The surface this binder covers is mostly helical, a mix of hydrophobic and charged side chains with a few loop residues alongside. It belongs to the flagellar protein FliT from Aeromonadaceae, and the binder is an antibody Fv.

Target sequence: MSFLAQLIELDARLFAELAKDDEFDQDYFEEQLIVRADLLKNVISDGNISASESSELITRSRRLKEAAEQLQQRLGEQLKQMNKGRRSVQAYQTVKRN

Starting design: VH: QVQLQESGPGLVKPSETLSLTCTVSGFSNSNDQDHWVRQAPGKGLEWLGVISPDGQAGYNTPFTSRLTISVDTSKNQFSLKLSSVTAADTAVYYCARSHIRAFDHWGQGTLVTVSS VL: EIVLTQSPDFQSVTPKEKVTITCRASQSIKDRFHWYQQKPDQSPKLLIKHAFSLESGIPSRFSGSGSGTDFTLTINSLEAEDAATYYCQQSSKNLSTFGQGTKLEIK

Nothing here is measured in a lab: a model predicts each structure, and its rating of the interface decides each outcome. Binder residues carry the prefix VH or VL, and residues without one belong to the target. Numbering runs sequentially along each chain and follows no antibody scheme.

At the start, the VH loops lie against E31, I34, V35 and D38. The first VL loop gathers around Y28 and pairs with nearby charges, while the second reaches V35 and the helix running from Q6 to R13. Each mutant is built on the best design so far, called the reference, and compared with it.

We begin with VL R32Y and VL F52S. The arginine forms salt bridges with D25 and E31 and rests on Y28, while the phenylalanine lies across Q6, E9, L10 and R13. This mutant scores below the reference. The model cannot place it with confidence, so we cannot tell which mutation is responsible.

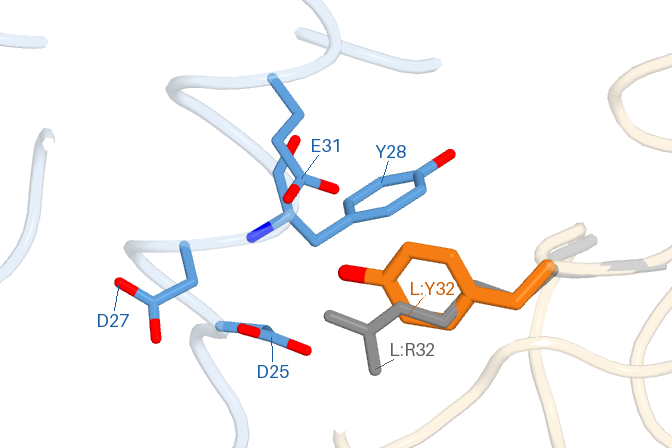
VL R32Y near D25, Y28 and E31, with the old binder laid onto the new pose; the old side chain is gray, the new one orange and target residues blue. Each close-up shows one of several predicted models, with close polar atoms joined by dashes; the text goes by what most predictions agree on, which may be fewer bonds.

VL F52I changes only the ring that covers Q6, E9, L10 and R13. By the model, the mutant is less likely to bind. No reliable pose emerges. Since isoleucine is also hydrophobic, the patch may prefer the broad, flat shape of phenylalanine.

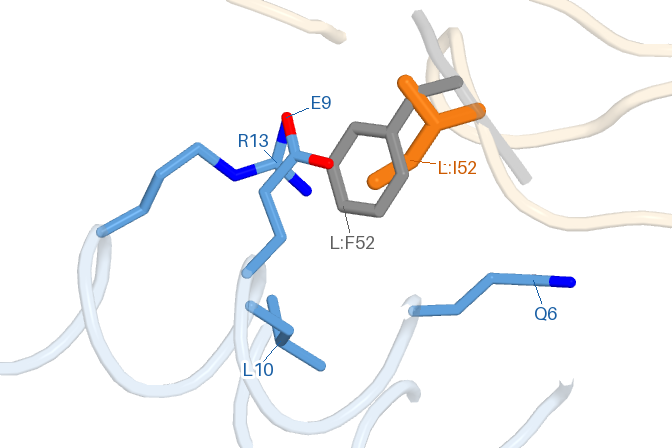
VL F52I beside Q6, E9, L10 and R13.

Now pair VH N31R with VL K30R. The asparagine leans on I34; the lysine bridges to E17, touches Y28 and sits near the like charge of K20. The mutant scores about level with the reference, and we keep the starting design. VH R31 forms salt bridges with D27 and E31, and VL R30 adds one with D25. Elsewhere, VH R101 gains D27 as a partner and VL R32 trades D25 for D27. Extra salt bridges need not help, perhaps because charged groups must give up water to form them.

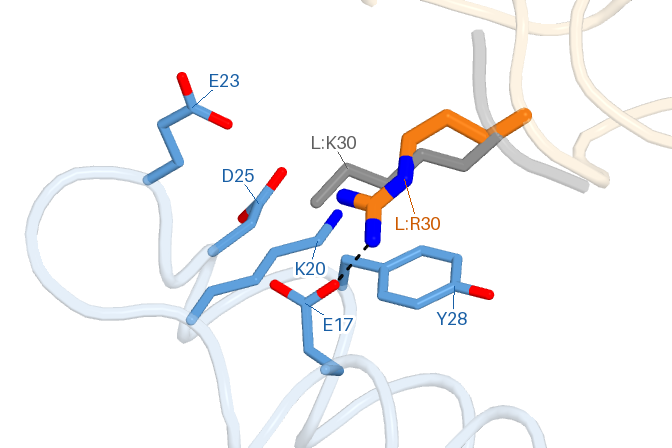
VL K30R among E17, K20, D25 and Y28.

VH N31F and VL H50E replace residues that lie against I34 and V35, respectively. The result falls far below the reference, and its pose is uncertain. A carboxylate beside hydrophobic V35, on a helix that carries E31 and D38, is a plausible liability, but its effect cannot be separated from that of the new phenylalanine.

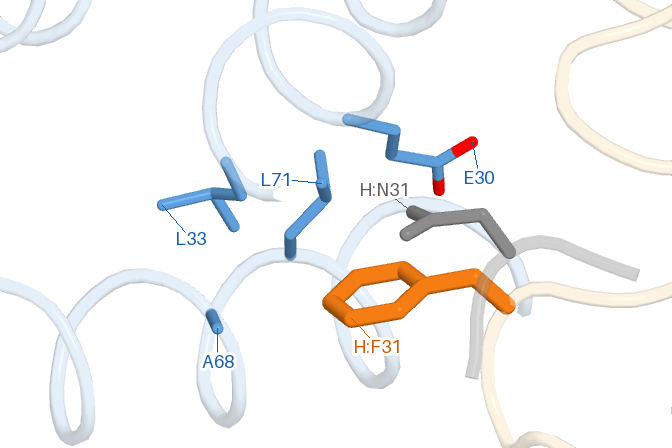
VH N31F with E30, L33, A68 and L71, the old binder laid onto the new pose.

Consider VL R32Y together with VL L54S. The arginine engages D25, E31 and Y28, whereas the leucine only grazes Q6. This mutant is more likely to bind, by the model, and becomes the reference. VL Y32 stays against Y28 without the salt bridges, and VL S54 makes hydrogen bonds to Q6, including one involving backbone. A small polar residue seems a reasonable partner for glutamine, as does a ring for tyrosine, though the credit belongs to the pair.

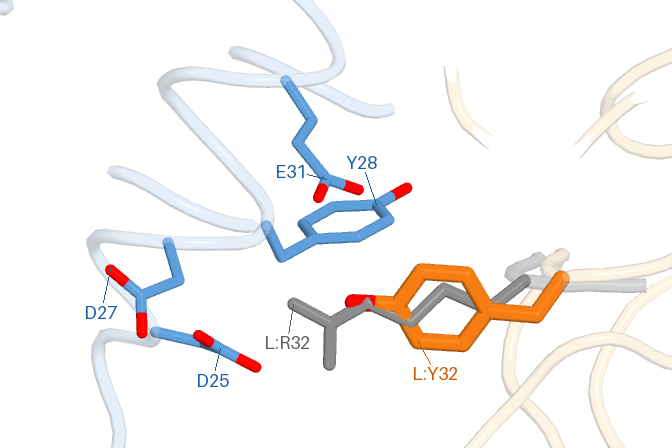
VL R32Y with D25, D27, Y28 and E31.

The next mutant combines VH I100V with VL F52S. The isoleucine, in the third VH loop, sits against E31, I34 and V35, and the phenylalanine covers its patch from Q6 to R13. The model finds this design far less likely to bind. Valine keeps the same partners, but serine makes only a hydrogen bond to R13. The pose shifts, and the framework residue VL G66 loses its backbone hydrogen bond to R13. These changes suggest that the missing ring is the larger problem.

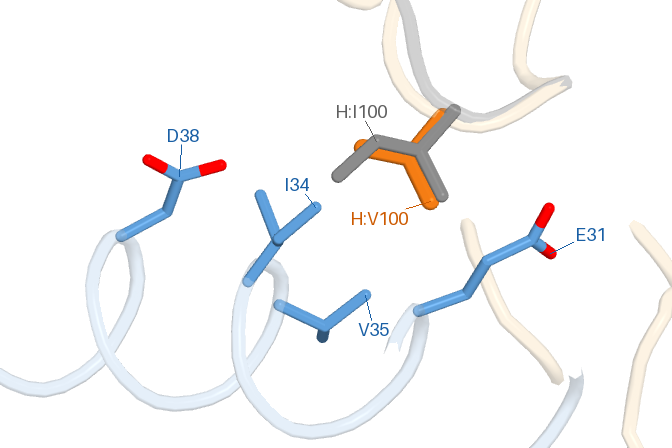
VH I100V against E31, I34, V35 and D38.

Take VH I100V with VL K30R. The isoleucine touches E31, I34 and V35; in the current reference, the lysine pairs with D25 and rests on Y28. The mutant scores above the reference, and both mutations are carried forward. Valine preserves the packing, while VL R30 reaches E17 as well as D25, despite the nearby K20. Its broad guanidinium group may suit the gap between these acids. Yet the same bridges brought no gain alongside VH N31R, so the valine or the surrounding sequence may matter too.

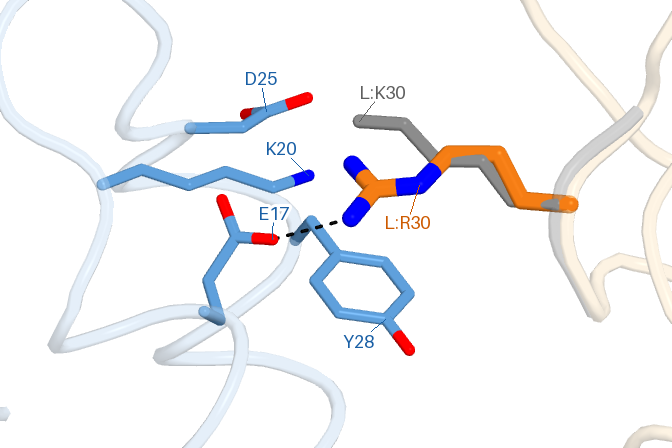
VL K30R with E17, K20, D25 and Y28.

VL F52S and VL S54W both alter the second VL loop, where the phenylalanine spans Q6 to R13 and the serine hydrogen bonds to Q6. Together they score far below the reference. VL S52 hardly reaches Q6, while VL W54 settles against F3 and retains only the backbone hydrogen bond to Q6. The new aromatic contact apparently cannot make up for what is removed.

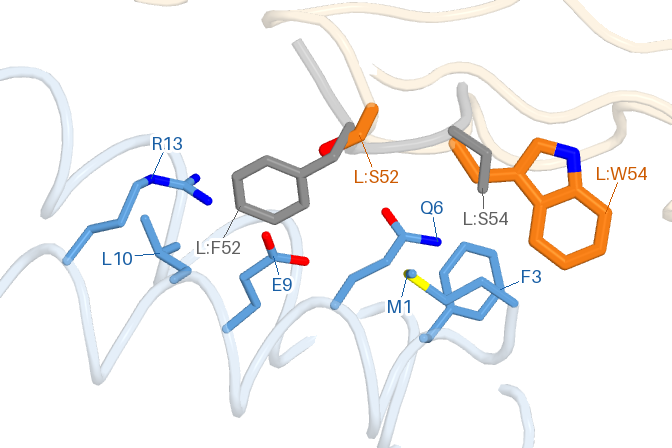
VL S54W and VL F52S near F3, Q6, E9, L10 and R13.

VL F52H puts a different ring in place of the one on Q6, E9, L10 and R13. This mutant is less likely to bind, by the model. Histidine lies against R13 and hydrogen bonds to it, but leaves the rest of the patch. VL D31 loses its salt bridge to R13, while VL S60 gains a hydrogen bond to M1, backbone to backbone. A smaller, more polar ring probably covers this helix less well.

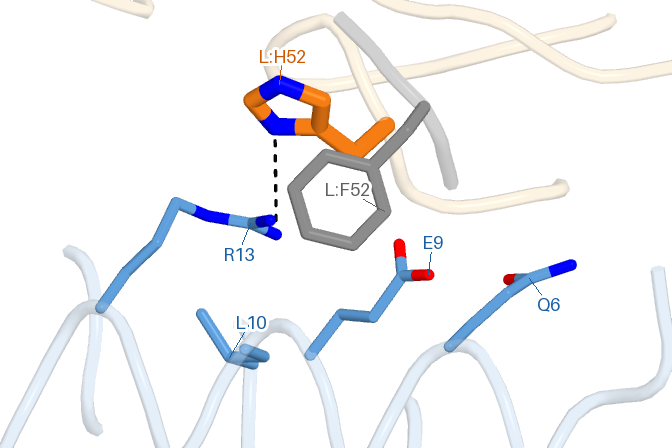
VL F52H beside Q6, E9, L10 and R13.

In another mutant, VH H99F accompanies VL F52S. The histidine hydrogen bonds to D38, and the phenylalanine lies over L10 and its neighbors. The design lands far below the reference. There is no trustworthy pose to inspect, but phenylalanine cannot supply histidine's hydrogen bond, so the pair may disturb the contacts of both chains at once.

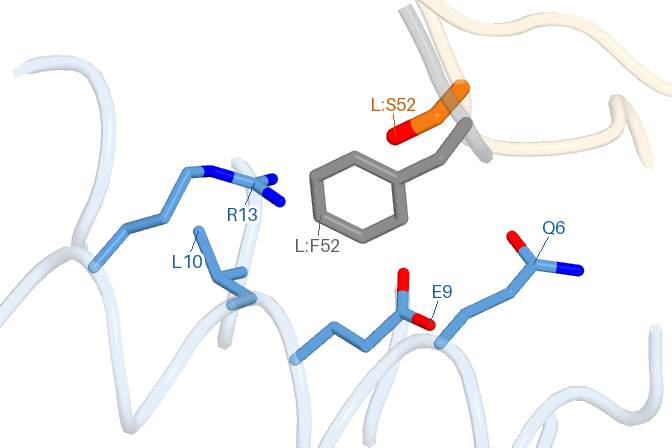
VL F52S with Q6, E9, L10 and R13.

VL S53I changes a serine in the second VL loop that only brushes Q6. By the model, this mutant is far more likely to bind, and it becomes the reference. The isoleucine packs against L39. Because the mutation is made alone, the credit is clear. The likely reason is that a branched hydrocarbon shields a target leucine from water, at a position with little contact to give up.

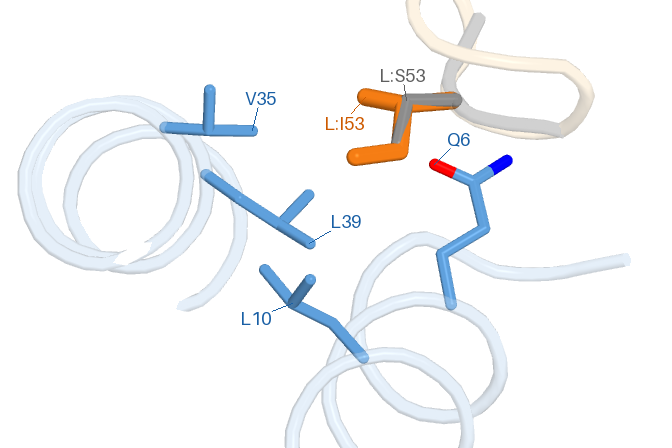
VL S53I among Q6, L10, V35 and L39.

VH N31R and VH Q33K add positive charge to the first VH loop. The asparagine touches I34, and the glutamine has no lasting contact with the target. The mutant is about as likely to bind as the reference, by the model, and is set aside. VH R31 bridges to E30 and E31 and lies along E31 and I34, while VH K33 finds no steady partner. Again, the cost of shedding water may offset the new ion pairs.

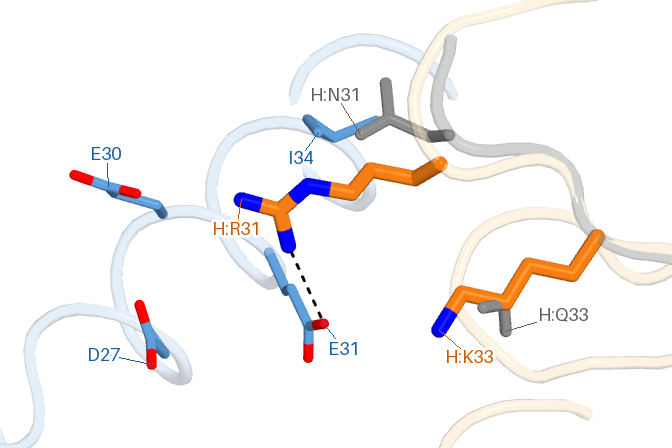
VH N31R and VH Q33K near D27, E30, E31 and I34.

Now combine VH N31Y, at the I34 contact, with VL F52S, at the patch from Q6 to R13. The mutant scores roughly even with the reference, which stays. Tyrosine rests on E31 and I34. The binder shifts, VL S52 hydrogen bonds to E9 and R13, and VL H50 gains a backbone hydrogen bond to R13. Losing the phenylalanine is therefore tolerable in this setting. The new polar contacts, the tyrosine or the presence of VL I53 might compensate, and we cannot say which.

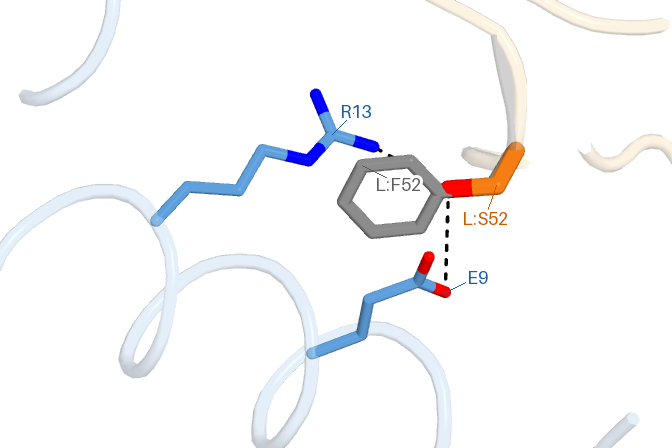
VL F52S with E9 and R13, the old binder laid onto the new pose.

VH N31I, made alone, swaps the amide beside I34 for a branched hydrocarbon. The model sees little change in the likelihood of binding, so the reference stands. Isoleucine touches I34 just as asparagine does, suggesting that this spot offers little extra surface to bury.

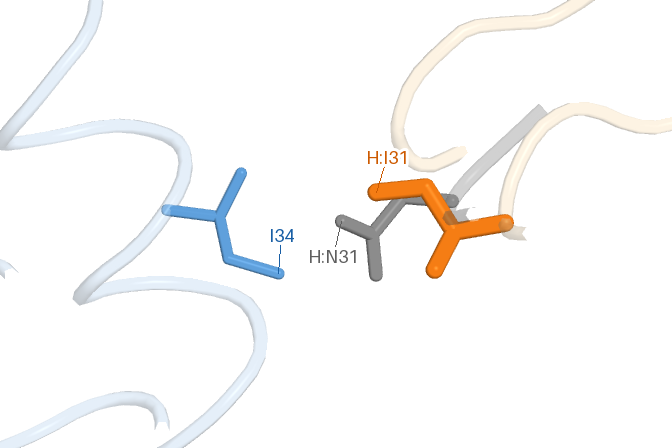
VH N31I next to I34.

With VH H99Y we return to the histidine that hydrogen bonds to D38. This mutant scores close to the reference and is not kept. Tyrosine preserves the hydrogen bond and also presses against D38, but VH V100 loses contact with V35. The gain and the loss may cancel.

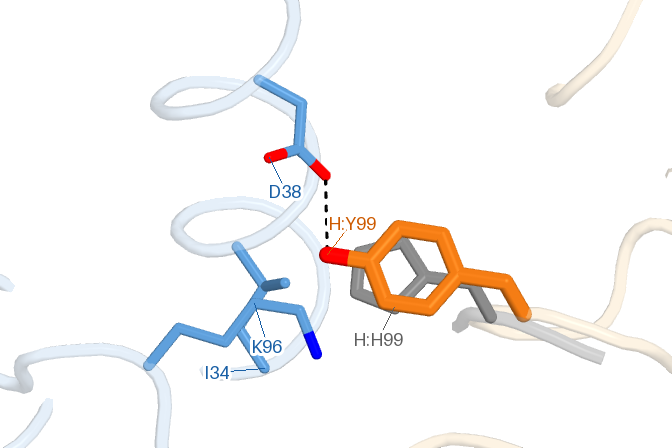
VH H99Y with I34, D38 and K96.

VH N31L replaces the asparagine on I34 with a nonpolar residue of similar shape. It scores neither clearly above nor clearly below the reference, and asparagine stays. Leucine also reaches only I34, a contact that seems indifferent to polarity.

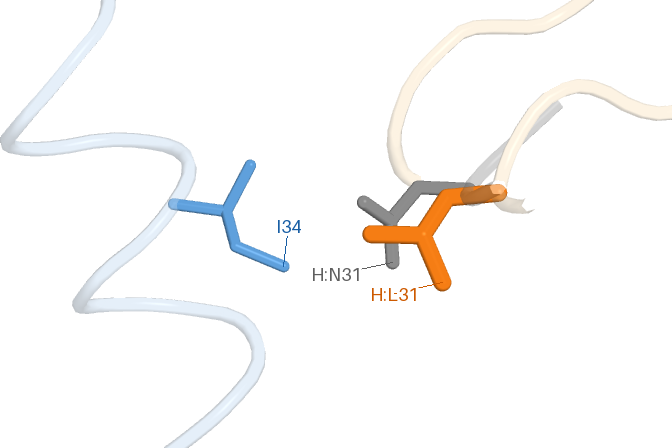
VH N31L next to I34.

VH N31D comes paired with VL S56L. The asparagine rests on I34, and the serine makes glancing contact with N42. The predicted chance of binding is about the same, so neither mutation is adopted. In a shifted pose, aspartate only skims I34 and leucine meets F3. One small hydrophobic contact may simply replace another.

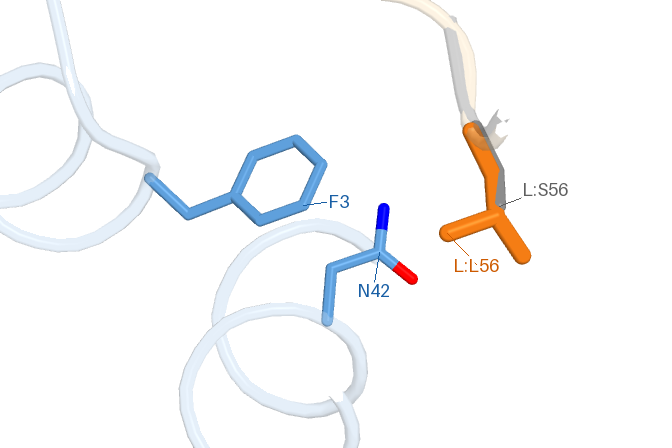
VL S56L near F3 and N42.

VL D31N and VL Y32F alter neighbors in the first VL loop. Both old residues lie against Y28, and the aspartate also hydrogen bonds to it and forms a salt bridge with R13. The mutant scores on a par with the reference, which is retained. VL N31 gives up the salt bridge but hydrogen bonds to Y28 and Q32, and VL F32 stays on Y28. The tyrosine hydroxyl appears dispensable, and the bond to Q32 may make up for the lost charge pair.

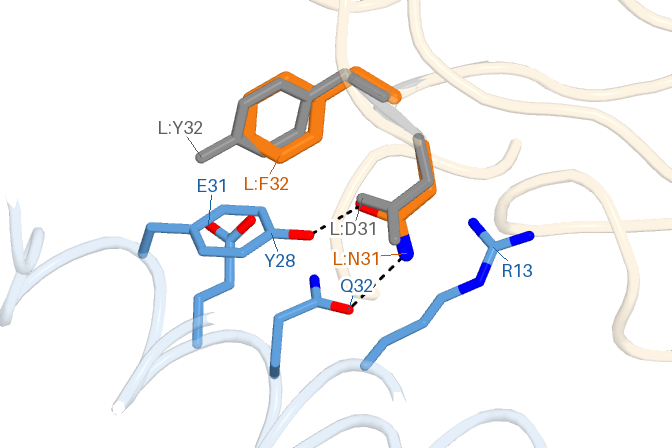
VL D31N and VL Y32F with R13, Y28, E31 and Q32.

The best design overall carries VH I100V with VL K30R, VL R32Y, VL S53I and VL L54S. It scores far above the starting design, and the model is confident of its interface.

Final design: VH: QVQLQESGPGLVKPSETLSLTCTVSGFSNSNDQDHWVRQAPGKGLEWLGVISPDGQAGYNTPFTSRLTISVDTSKNQFSLKLSSVTAADTAVYYCARSHVRAFDHWGQGTLVTVSS VL: EIVLTQSPDFQSVTPKEKVTITCRASQSIRDYFHWYQQKPDQSPKLLIKHAFISESGIPSRFSGSGSGTDFTLTINSLEAEDAATYYCQQSSKNLSTFGQGTKLEIK

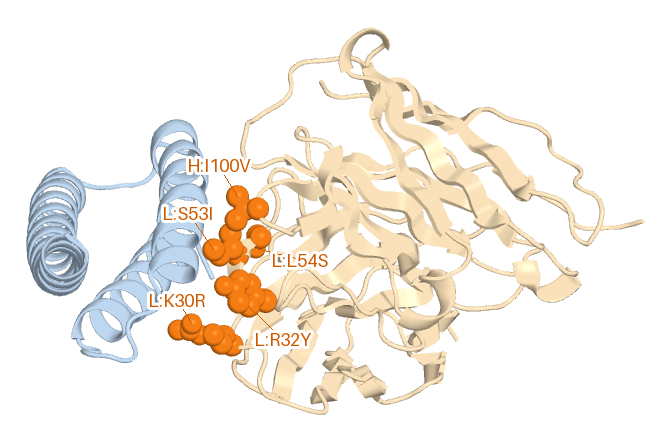
The whole final complex, with the target pale blue, the binder pale orange and the side chains that differ from the start as orange spheres.

What, then, does this target want? The predictions favor hydrophobic coverage from the second VL loop. VL I53 against L39 gives the clearest single gain, and VL F52 is the preferred cover for Q6, E9, L10 and R13. Beside them, VL H50 rests on V35 and a small polar VL S54 hydrogen bonds to Q6. In the first VL loop, the favored arrangement has VL R30 between E17 and D25, a hydrogen bonding residue at VL 31, and an aromatic ring at VL 32 against Y28. Remember that the gains at VL 30, VL 32, VL 54 and VH 100 all come from paired mutations.

On the VH side, the best modelled interface places a compact hydrophobic VH V100 on I34 and V35 and a hydrogen bonding ring, histidine or tyrosine, at VH 99 facing D38. VH R101 pairs with E31, although no mutant tests it. VH 31 accepts many side chains without a predicted benefit.

The predictions argue against replacing VL F52: isoleucine and histidine each score lower, and serine is tolerated in only one combination, with a shifted pose. They also suggest caution with an acid at VL 50 or phenylalanine at VH 31 or VH 99, each seen only in a pair that scores far lower. Added salt bridges are no dependable route to improvement here, so look first for hydrophobic target surface within reach of a binder residue that is doing little.